# Fitting a nanobody to a response regulator

A binder at this site has to cover a patch of leucine, methionine and aromatic side chains while also satisfying the charged groups and exposed backbone around it. Burying the nonpolar surface pays only if the neighbouring polar groups find partners to replace the water they lose. The target is a response regulator transcription factor from Lachnospiraceae, possibly just one domain of it, and the binder is a nanobody. All structures and binding effects here are computed, and none has been measured.

Target sequence: MVSTIGTRKNLSNYNRQQKNPLTEIREGDLYICLEHRLVMIREQEITLTVKEFDILALLIMNPKWVFTKEQIYQHVYGDVEIEVDNRVYGLIKNLRKKIEENPETPHYIETIRGVGYRFRT

Starting nanobody: QVQLVESGGGLVQAGGSLRLSCTASGRTSSIRFMAWFRQAPGKEREFLATVFWRIGGTYYMDSVKGRFTISRDKGKNTVYLQMDSLKPEDTAVYYCTAGAADKSKGFYWGQGTQVTVSS

Backbone model:
Amino acid sequence: MVSTIGTRKNLSNYNRQQKNPLTEIREGDLYICLEHRLVMIREQEITLTVKEFDILALLIMNPKWVFTKEQIYQHVYGDVEIEVDNRVYGLIKNLRKKIEENPETPHYIETIRGVGYRFRT
Amino acid sequence: QVQLVESGGGLVQAGGSLRLSCTASGRTSSIRFMAWFRQAPGKEREFLATVFWRIGGTYYMDSVKGRFTISRDKGKNTVYLQMDSLKPEDTAVYYCTAGAADKSKGFYWGQGTQVTVSS
Repeated sequence: MVSTIGTRKNLSNYNRQQKNPLTEIREGDLYICLEHRLVMIREQEITLTVKEFDILALLIMNPKWVFTKEQIYQHVYGDVEIEVDNRVYGLIKNLRKKIEENPETPHYIETIRGVGYRFRT
Repeated sequence: QVQLVESGGGLVQAGGSLRLSCTASGRTSSIRFMAWFRQAPGKEREFLATVFWRIGGTYYMDSVKGRFTISRDKGKNTVYLQMDSLKPEDTAVYYCTAGAADKSKGFYWGQGTQVTVSS
């Protein structure tokens, strides 16, 4: 069966074909849809883990907030803190690899030295 | 694995207020955020607001910002939608939803509660 859907180029047609209006957020070349845990960058779908998506959603929907590693940890892991630094660092590193043009000089996910992370608008 | 039950809907005069509640049960520890949607007759569902469950951050659509307030009480596993300055165009079925770690796509949805705003 041949698909007629141009999934990489048409976000609004994709969402209409899903037949349910959705929570969509667009910032620069980045698009997210909460219900489908869908992320697109420059109109190309990318795959995030559940935790990576949940961090991105937290940050992009609260762009004025700087979230500490403990807050990010609590958001995705809960109250029992085990290896907070390593786990949060790894999640942020992987997320940057997937959404940033250059993860070493990130545009979307800023480190606020001594405090935590923030979404840059 | 998460069940959601809305309450607080009803008939209200334009300019009035209502407070909706939604209580979560089941595997509630998996909840990451809760949200409200609505669907007016003949229209598509519309996202309104989200609260991030553990941290408390909130996000609102422009259409309701300043009139609606989302909040939560983690101890009661309950999210609220305070709706003020209601207009006839706010008439809709209001749905509570939850984004949870144990569900990789989509939300858990409540059955909805009717809100009718008369002029």

Numbering runs sequentially along each chain, without an antibody scheme. At the start, the nanobody's CDR1 meets target D54 and H75, CDR2 covers the patch around target L58, M61 and F67, and CDR3 runs alongside target L34 to R37. Each step applies nanobody mutations to the best design so far and is judged against it.

## Step 1: Y59N and A100Y

Y59 in CDR2 rests on target M61, and A100 in CDR3 hydrogen-bonds through its backbone to target R37. The variant is predicted to bind more weakly. Its placement is uncertain, but asparagine would cover less of the methionine, and tyrosine may crowd the backbone contact.

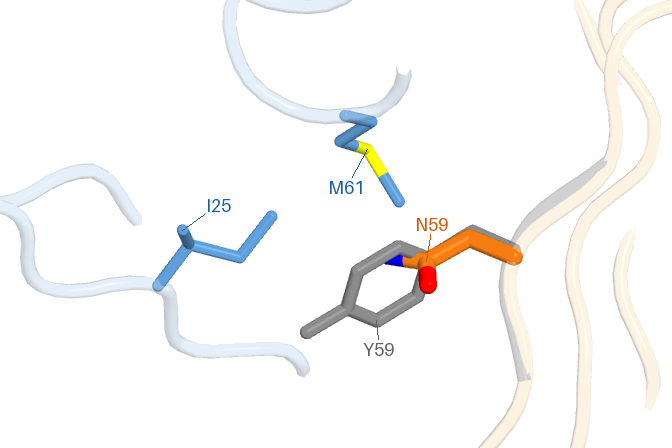
Y59N near target I25 and M61, with the variant laid onto the earlier pose; close-ups show the old side chain gray, the new one orange and target residues blue. Dashes in these pictures mark polar contacts in a single prediction; the text follows the consensus of the predictions, so the two can differ.

## Step 2: R32I and F107Y

R32 in CDR1 lies against target D54 and H75 and hydrogen-bonds to the target backbone at H75 and V76. F107 in CDR3 covers target L34 and E35. The modelled interface deteriorates, and no reliable pose emerges. Isoleucine cannot donate arginine's hydrogen bonds, though the added tyrosine hydroxyl may also cost something.

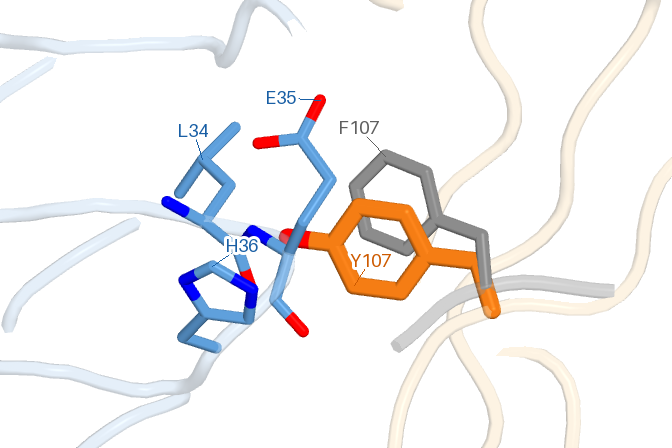
F107Y beside target L34, E35 and H36, with the variant overlaid on the earlier pose.

## Step 3: Y59E and K105E

Y59 contacts target M61, while K105 in CDR3 only grazes target E35, H36 and R37. Much weaker binding is predicted, with no dependable geometry. Plausibly, one new carboxylate suits the methionine poorly and the other is repelled by target E35.

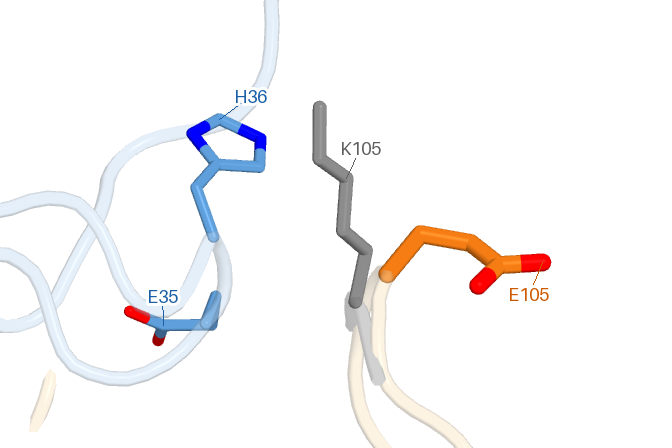
K105E near target E35 and H36, with the variant superimposed on the earlier pose.

## Step 4: R32N and T58S

R32 reaches target D54 and the backbone at H75 and V76, whereas T58 in CDR2 just brushes target M61 and N62. The pair is predicted to destabilize the complex greatly, leaving the pose unresolved. Short, neutral asparagine is the likelier culprit, although it is not tested alone.

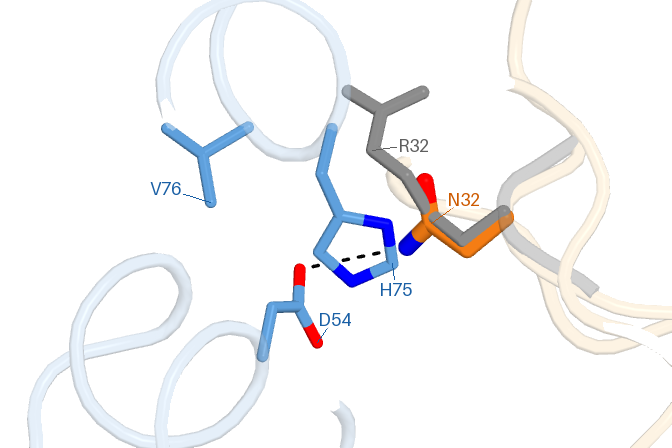
R32N with target D54, H75 and V76.

## Step 5: I55E and T58N

I55 in CDR2 sits among target L58, F67 and Q71, with T58 at the margin. This variant is predicted to bind more weakly and cannot be placed with confidence. Putting a charge against leucine and phenylalanine probably carries a desolvation penalty.

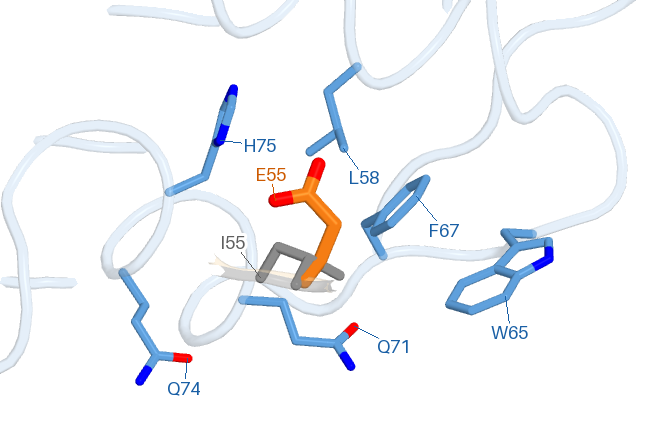
I55E among target L58, W65, F67, Q71, Q74 and H75, with the variant laid onto the earlier pose.

## Step 6: R32K and G57V

R32 bonds to the target backbone at H75 and V76, and G57 in CDR2 has only marginal contact with target N62. The variant is predicted to bind more tightly and becomes the best design so far.

K32 forms a salt bridge with target D54 and keeps the backbone bond to H75, while V57 reaches target F67. The pose shifts: nanobody I55 gains target Q74, but nanobody F47, F52 and Y59 lose target T23, A57 and M61, respectively. The ion pair and the new nonpolar contact could both contribute.

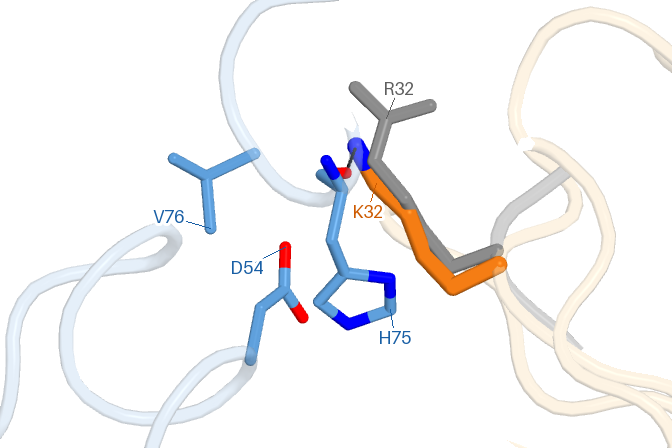
R32K with target D54, H75 and V76.

## Step 7: S104T and K105R

Neither CDR3 residue touches the target steadily in the current pose. With both changed, the modelled interface deteriorates. T104 skims target R37, R105 skims target Y14, E35 and H36, and nanobody framework F37 gains target P21. These contacts do not explain the loss.

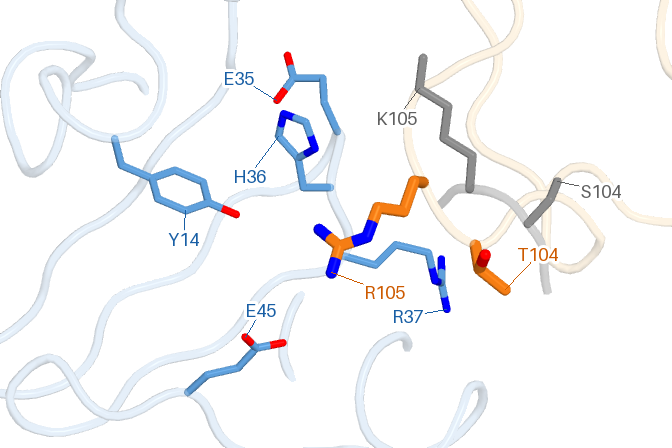
K105R and S104T near target Y14, E35, H36, R37 and E45.

## Step 8: F52H and I55F

In CDR2, F52 lies against target L58, N62 and H75, and I55 against target F67, Q71 and Q74. The variant is predicted to bind far more weakly, with no trustworthy pose. Histidine may be too polar for the first site, or phenylalanine too bulky for the second.

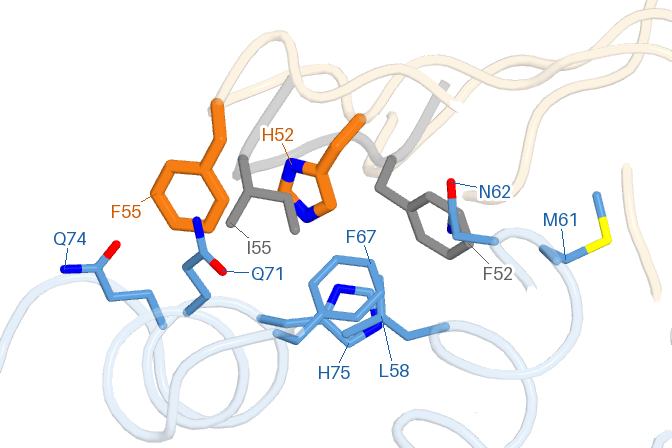
I55F and F52H among target L58, M61, N62, F67, Q71, Q74 and H75.

## Step 9: K32N and F52V

K32 pairs with target D54, and F52 spans target L58, N62 and H75. These mutations are predicted to destabilize the complex severely. No pose is secure, but removing the charge and shrinking the ring to valine could undo two neighbouring anchors.

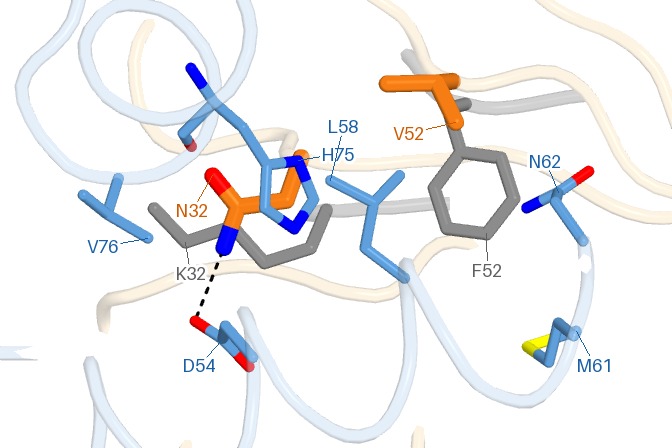
F52V and K32N with target D54, L58, M61, N62, H75 and V76.

## Step 10: A101Y and F107M

In CDR3, A101 lightly touches target R37, V50 and D54, while F107 covers target L34 and E35. Predicted binding weakens, and the orientation becomes uncertain. Tyrosine may lack room, and flexible methionine may be a poor substitute for a flat ring.

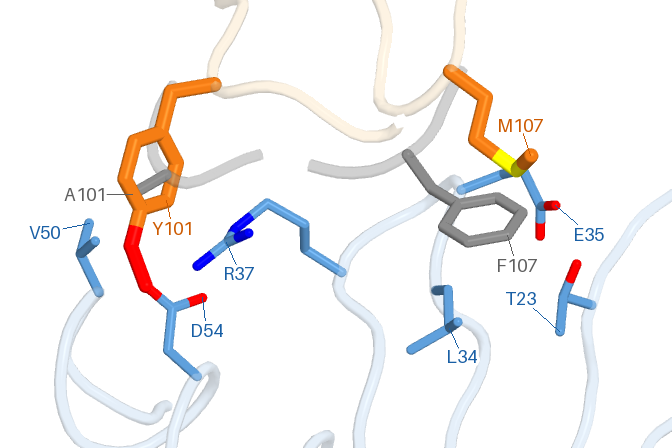
A101Y and F107M with target T23, L34, E35, R37, V50 and D54.

## Step 11: R54N and I55V

R54 in CDR2 lies along target Q74 and G78 and bonds to the H75 backbone, while I55 contacts target F67, Q71 and Q74. The modelled interface deteriorates.

In a shifted pose, N54 hydrogen-bonds to target Q74 and H75 but loses G78, and V55 touches target Q71 and H75 but loses F67. Nanobody K32 and Y59 gain the target's V76 backbone and M61, respectively, and nanobody K74 forms a salt bridge with target D79. The added contacts apparently do not repay the packing lost with shorter side chains.

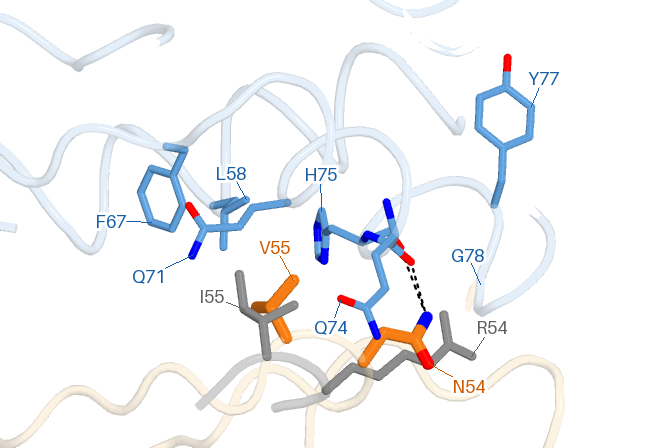
R54N and I55V with target L58, F67, Q71, Q74, H75, Y77 and G78.

## Step 12: K32R and K105R

K32 holds target D54 and the H75 backbone, while K105 has no steady partner. The variant is predicted to bind much more tightly, and both arginines carry forward in the new best design so far.

R32 keeps the salt bridge and lies against target H75, though without the backbone bond. R105 merely grazes target E35. Nanobody R54 adds a bond from its backbone to target Q74, and F107 gains target T23. Arginine's broad guanidinium may suit the D54 site better with V57 present, but neither mutation is isolated, and K105R also appeared in the weaker prediction of step 7.

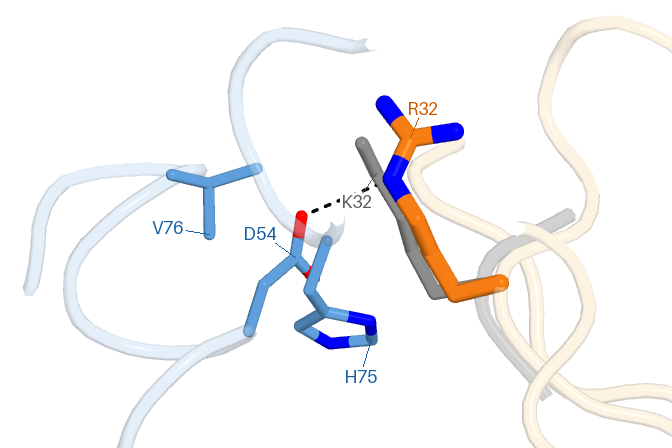
K32R with target D54, H75 and V76.

## Step 13: V57T and R105K

V57 now rests on target W65 and F67, and R105 brushes target E35. The pair is predicted to destabilize the complex greatly.

T57 keeps target F67 and hydrogen-bonds to N62 but loses W65, while K105 stays peripheral. As the pose shifts, nanobody R32 loses target H75, F107 loses target T23, and F33 trades target M61 for L34, with a few gains elsewhere. A hydroxyl may suit the aromatic patch less than a methyl, though the lysine could share the blame.

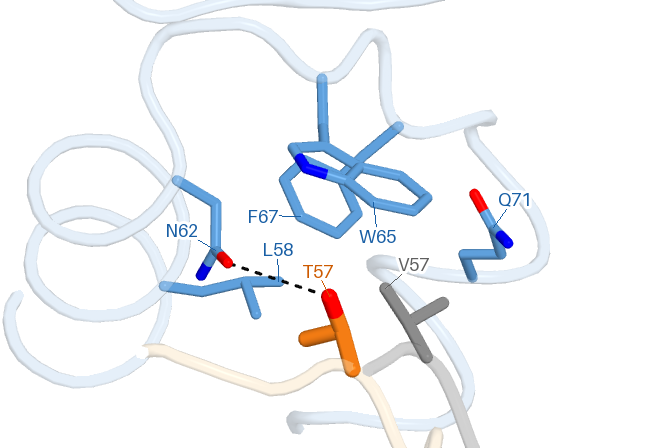
V57T with target L58, N62, W65, F67 and Q71.

## Step 14: R32I and V57Y

R32 pairs with target D54, and V57 fits against target W65 and F67. Far weaker binding is predicted, without a settled pose. Isoleucine cannot make the salt bridge, and tyrosine may overfill the space beside the rings.

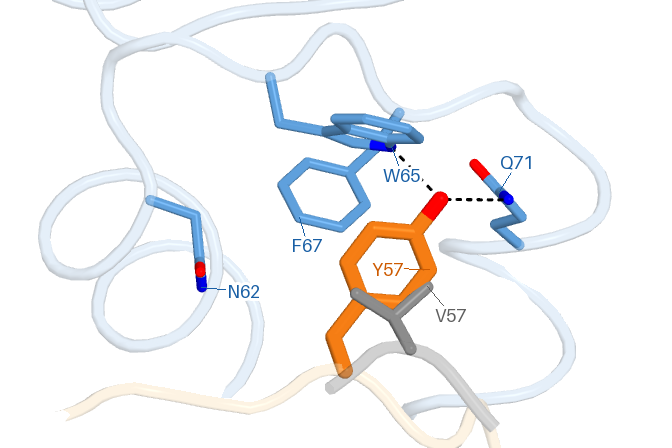
V57Y with target N62, W65, F67 and Q71.

## Step 15: A100R and D102K

The backbone of A100 bonds to target R37, which CDR3 neighbour D102 touches only lightly. The modelled interface deteriorates sharply. Both new residues make backbone bonds to R37, but nanobody G106 loses its backbone bond with target E35, and F107 loses target T23. Two positive charges beside a target arginine may push the loop out of position.

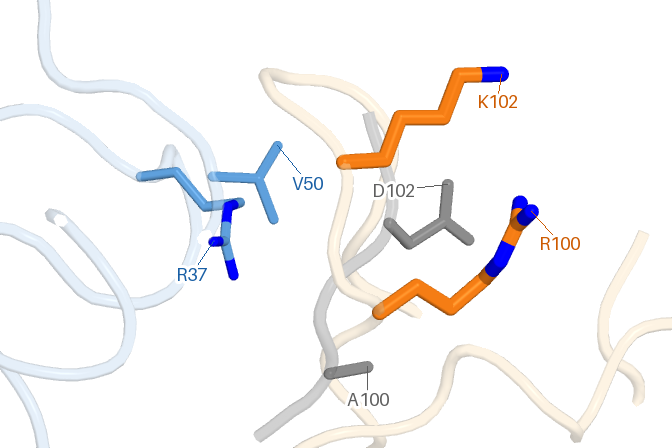
A100R and D102K with target R37 and V50.

## Step 16: D102P and F107R

D102 sits at the edge of target R37, and F107 covers target T23, L34 and E35. The variant is predicted to bind much more weakly, and its placement is unreliable. Proline may distort CDR3, while arginine puts a charge where a ring met leucine.

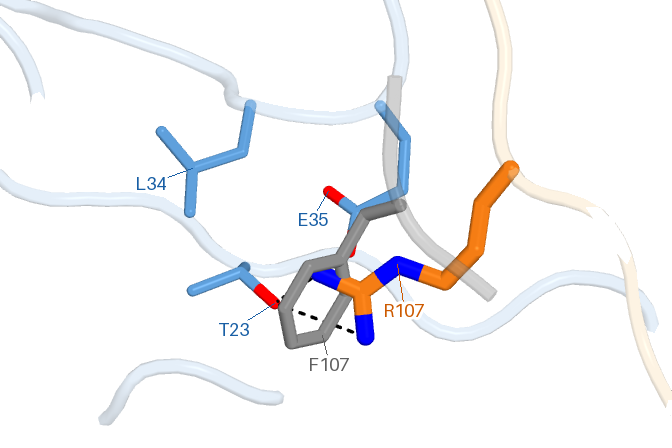
F107R with target T23, L34 and E35.

## Step 17: I55A and G106S

I55 contacts target F67, Q71, Q74 and H75, and G106 in CDR3 pairs backbone to backbone with target E35. A large destabilization is predicted, with no convincing pose. Alanine probably leaves a cavity, and serine may disfavor a backbone conformation open to glycine.

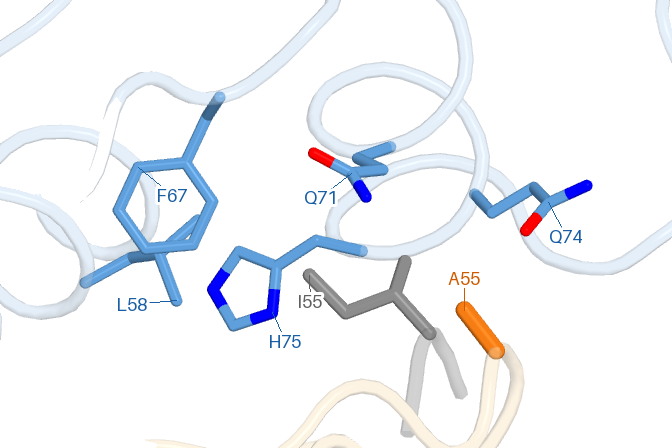
I55A among target L58, F67, Q71, Q74 and H75.

## Step 18: R54F and F107L

R54 hydrogen-bonds to target Q74 and H75 and reaches G78, while F107 spans target T23, L34 and E35. The variant is predicted to bind more weakly.

F54 touches target Q74, G78 and D79 without hydrogen bonds, and L107 keeps only target E35. In the shifted pose, nanobody R32 leaves target D54 and H75 for V76, and F33 loses target M61. A new salt bridge from nanobody R45 to target E35 apparently cannot offset these losses.

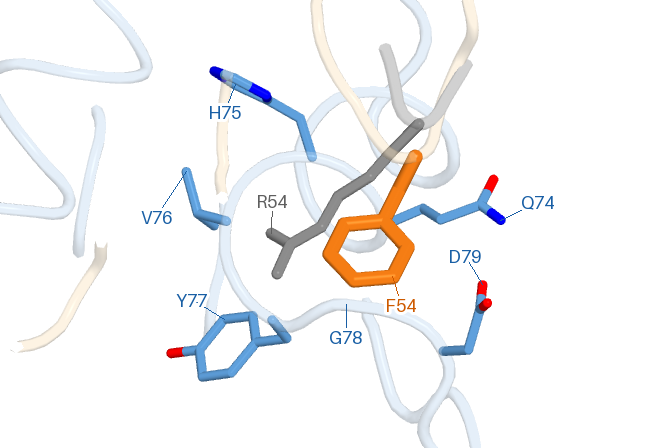
R54F with target Q74, H75, V76, Y77, G78 and D79.

## Step 19: F52Y and G106M

F52 lies against target L58, M61 and H75, and G106 makes its backbone bond with target E35. The modelled interface deteriorates greatly.

Y52 hydrogen-bonds to target N62 but loses M61. M106 contacts target E35 and R37 without the backbone bond, and nanobody W109 gains target P21. The new contacts seem a poor exchange for the methionine packing and the backbone pairing.

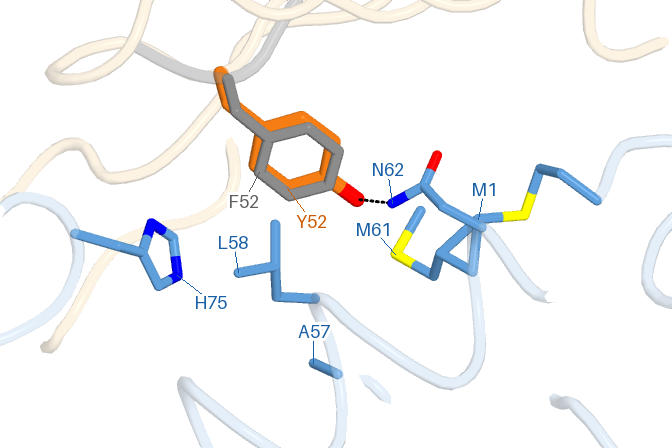
F52Y with target M1, A57, L58, M61, N62 and H75.

## What this target wants from a binder

The best design overall comes from step 12. It differs from the start only by G57V and K105R, since position 32 returns to arginine, and it is predicted to bind much more tightly, with a confidently modelled interface.

Final nanobody: QVQLVESGGGLVQAGGSLRLSCTASGRTSSIRFMAWFRQAPGKEREFLATVFWRIGVTYYMDSVKGRFTISRDKGKNTVYLQMDSLKPEDTAVYYCTAGAADKSRGFYWGQGTQVTVSS

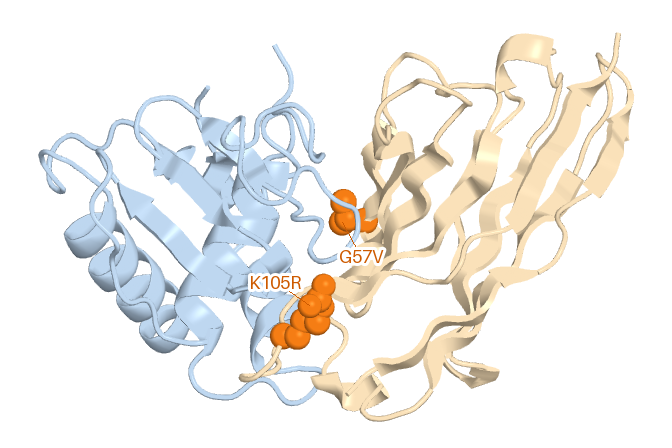
The final complex, with the target pale blue, the nanobody pale orange and side chains that differ from the start as orange spheres.

Because mutations came in pairs, preferences at single positions remain inferences. The predictions favor a long, positive side chain at nanobody position 32, opposite target D54 and H75. In CDR2 they favor closely fitted hydrophobic residues: F52 against target L58 and M61, I55 against target F67 and Q71, and V57 against target W65 and F67. Nanobody R54 adds hydrogen bonds at the target's helix end, while F33 helps cover target M61.

In CDR3 they favor small residues, A100 and G106, whose backbones bond to target R37 and E35, and the ring of F107 over target T23 and L34. Framework W109 also bonds to target E35. Nanobody R105 belongs to the best combination, though its slight contact does not explain why.

The predictions argue against removing the charge at nanobody position 32, resizing the hydrophobic CDR2 residues or making them polar, replacing the CDR3 glycine, and adding positive charge beside target R37. Even a new hydrogen bond can accompany weaker predicted binding when existing packing is lost.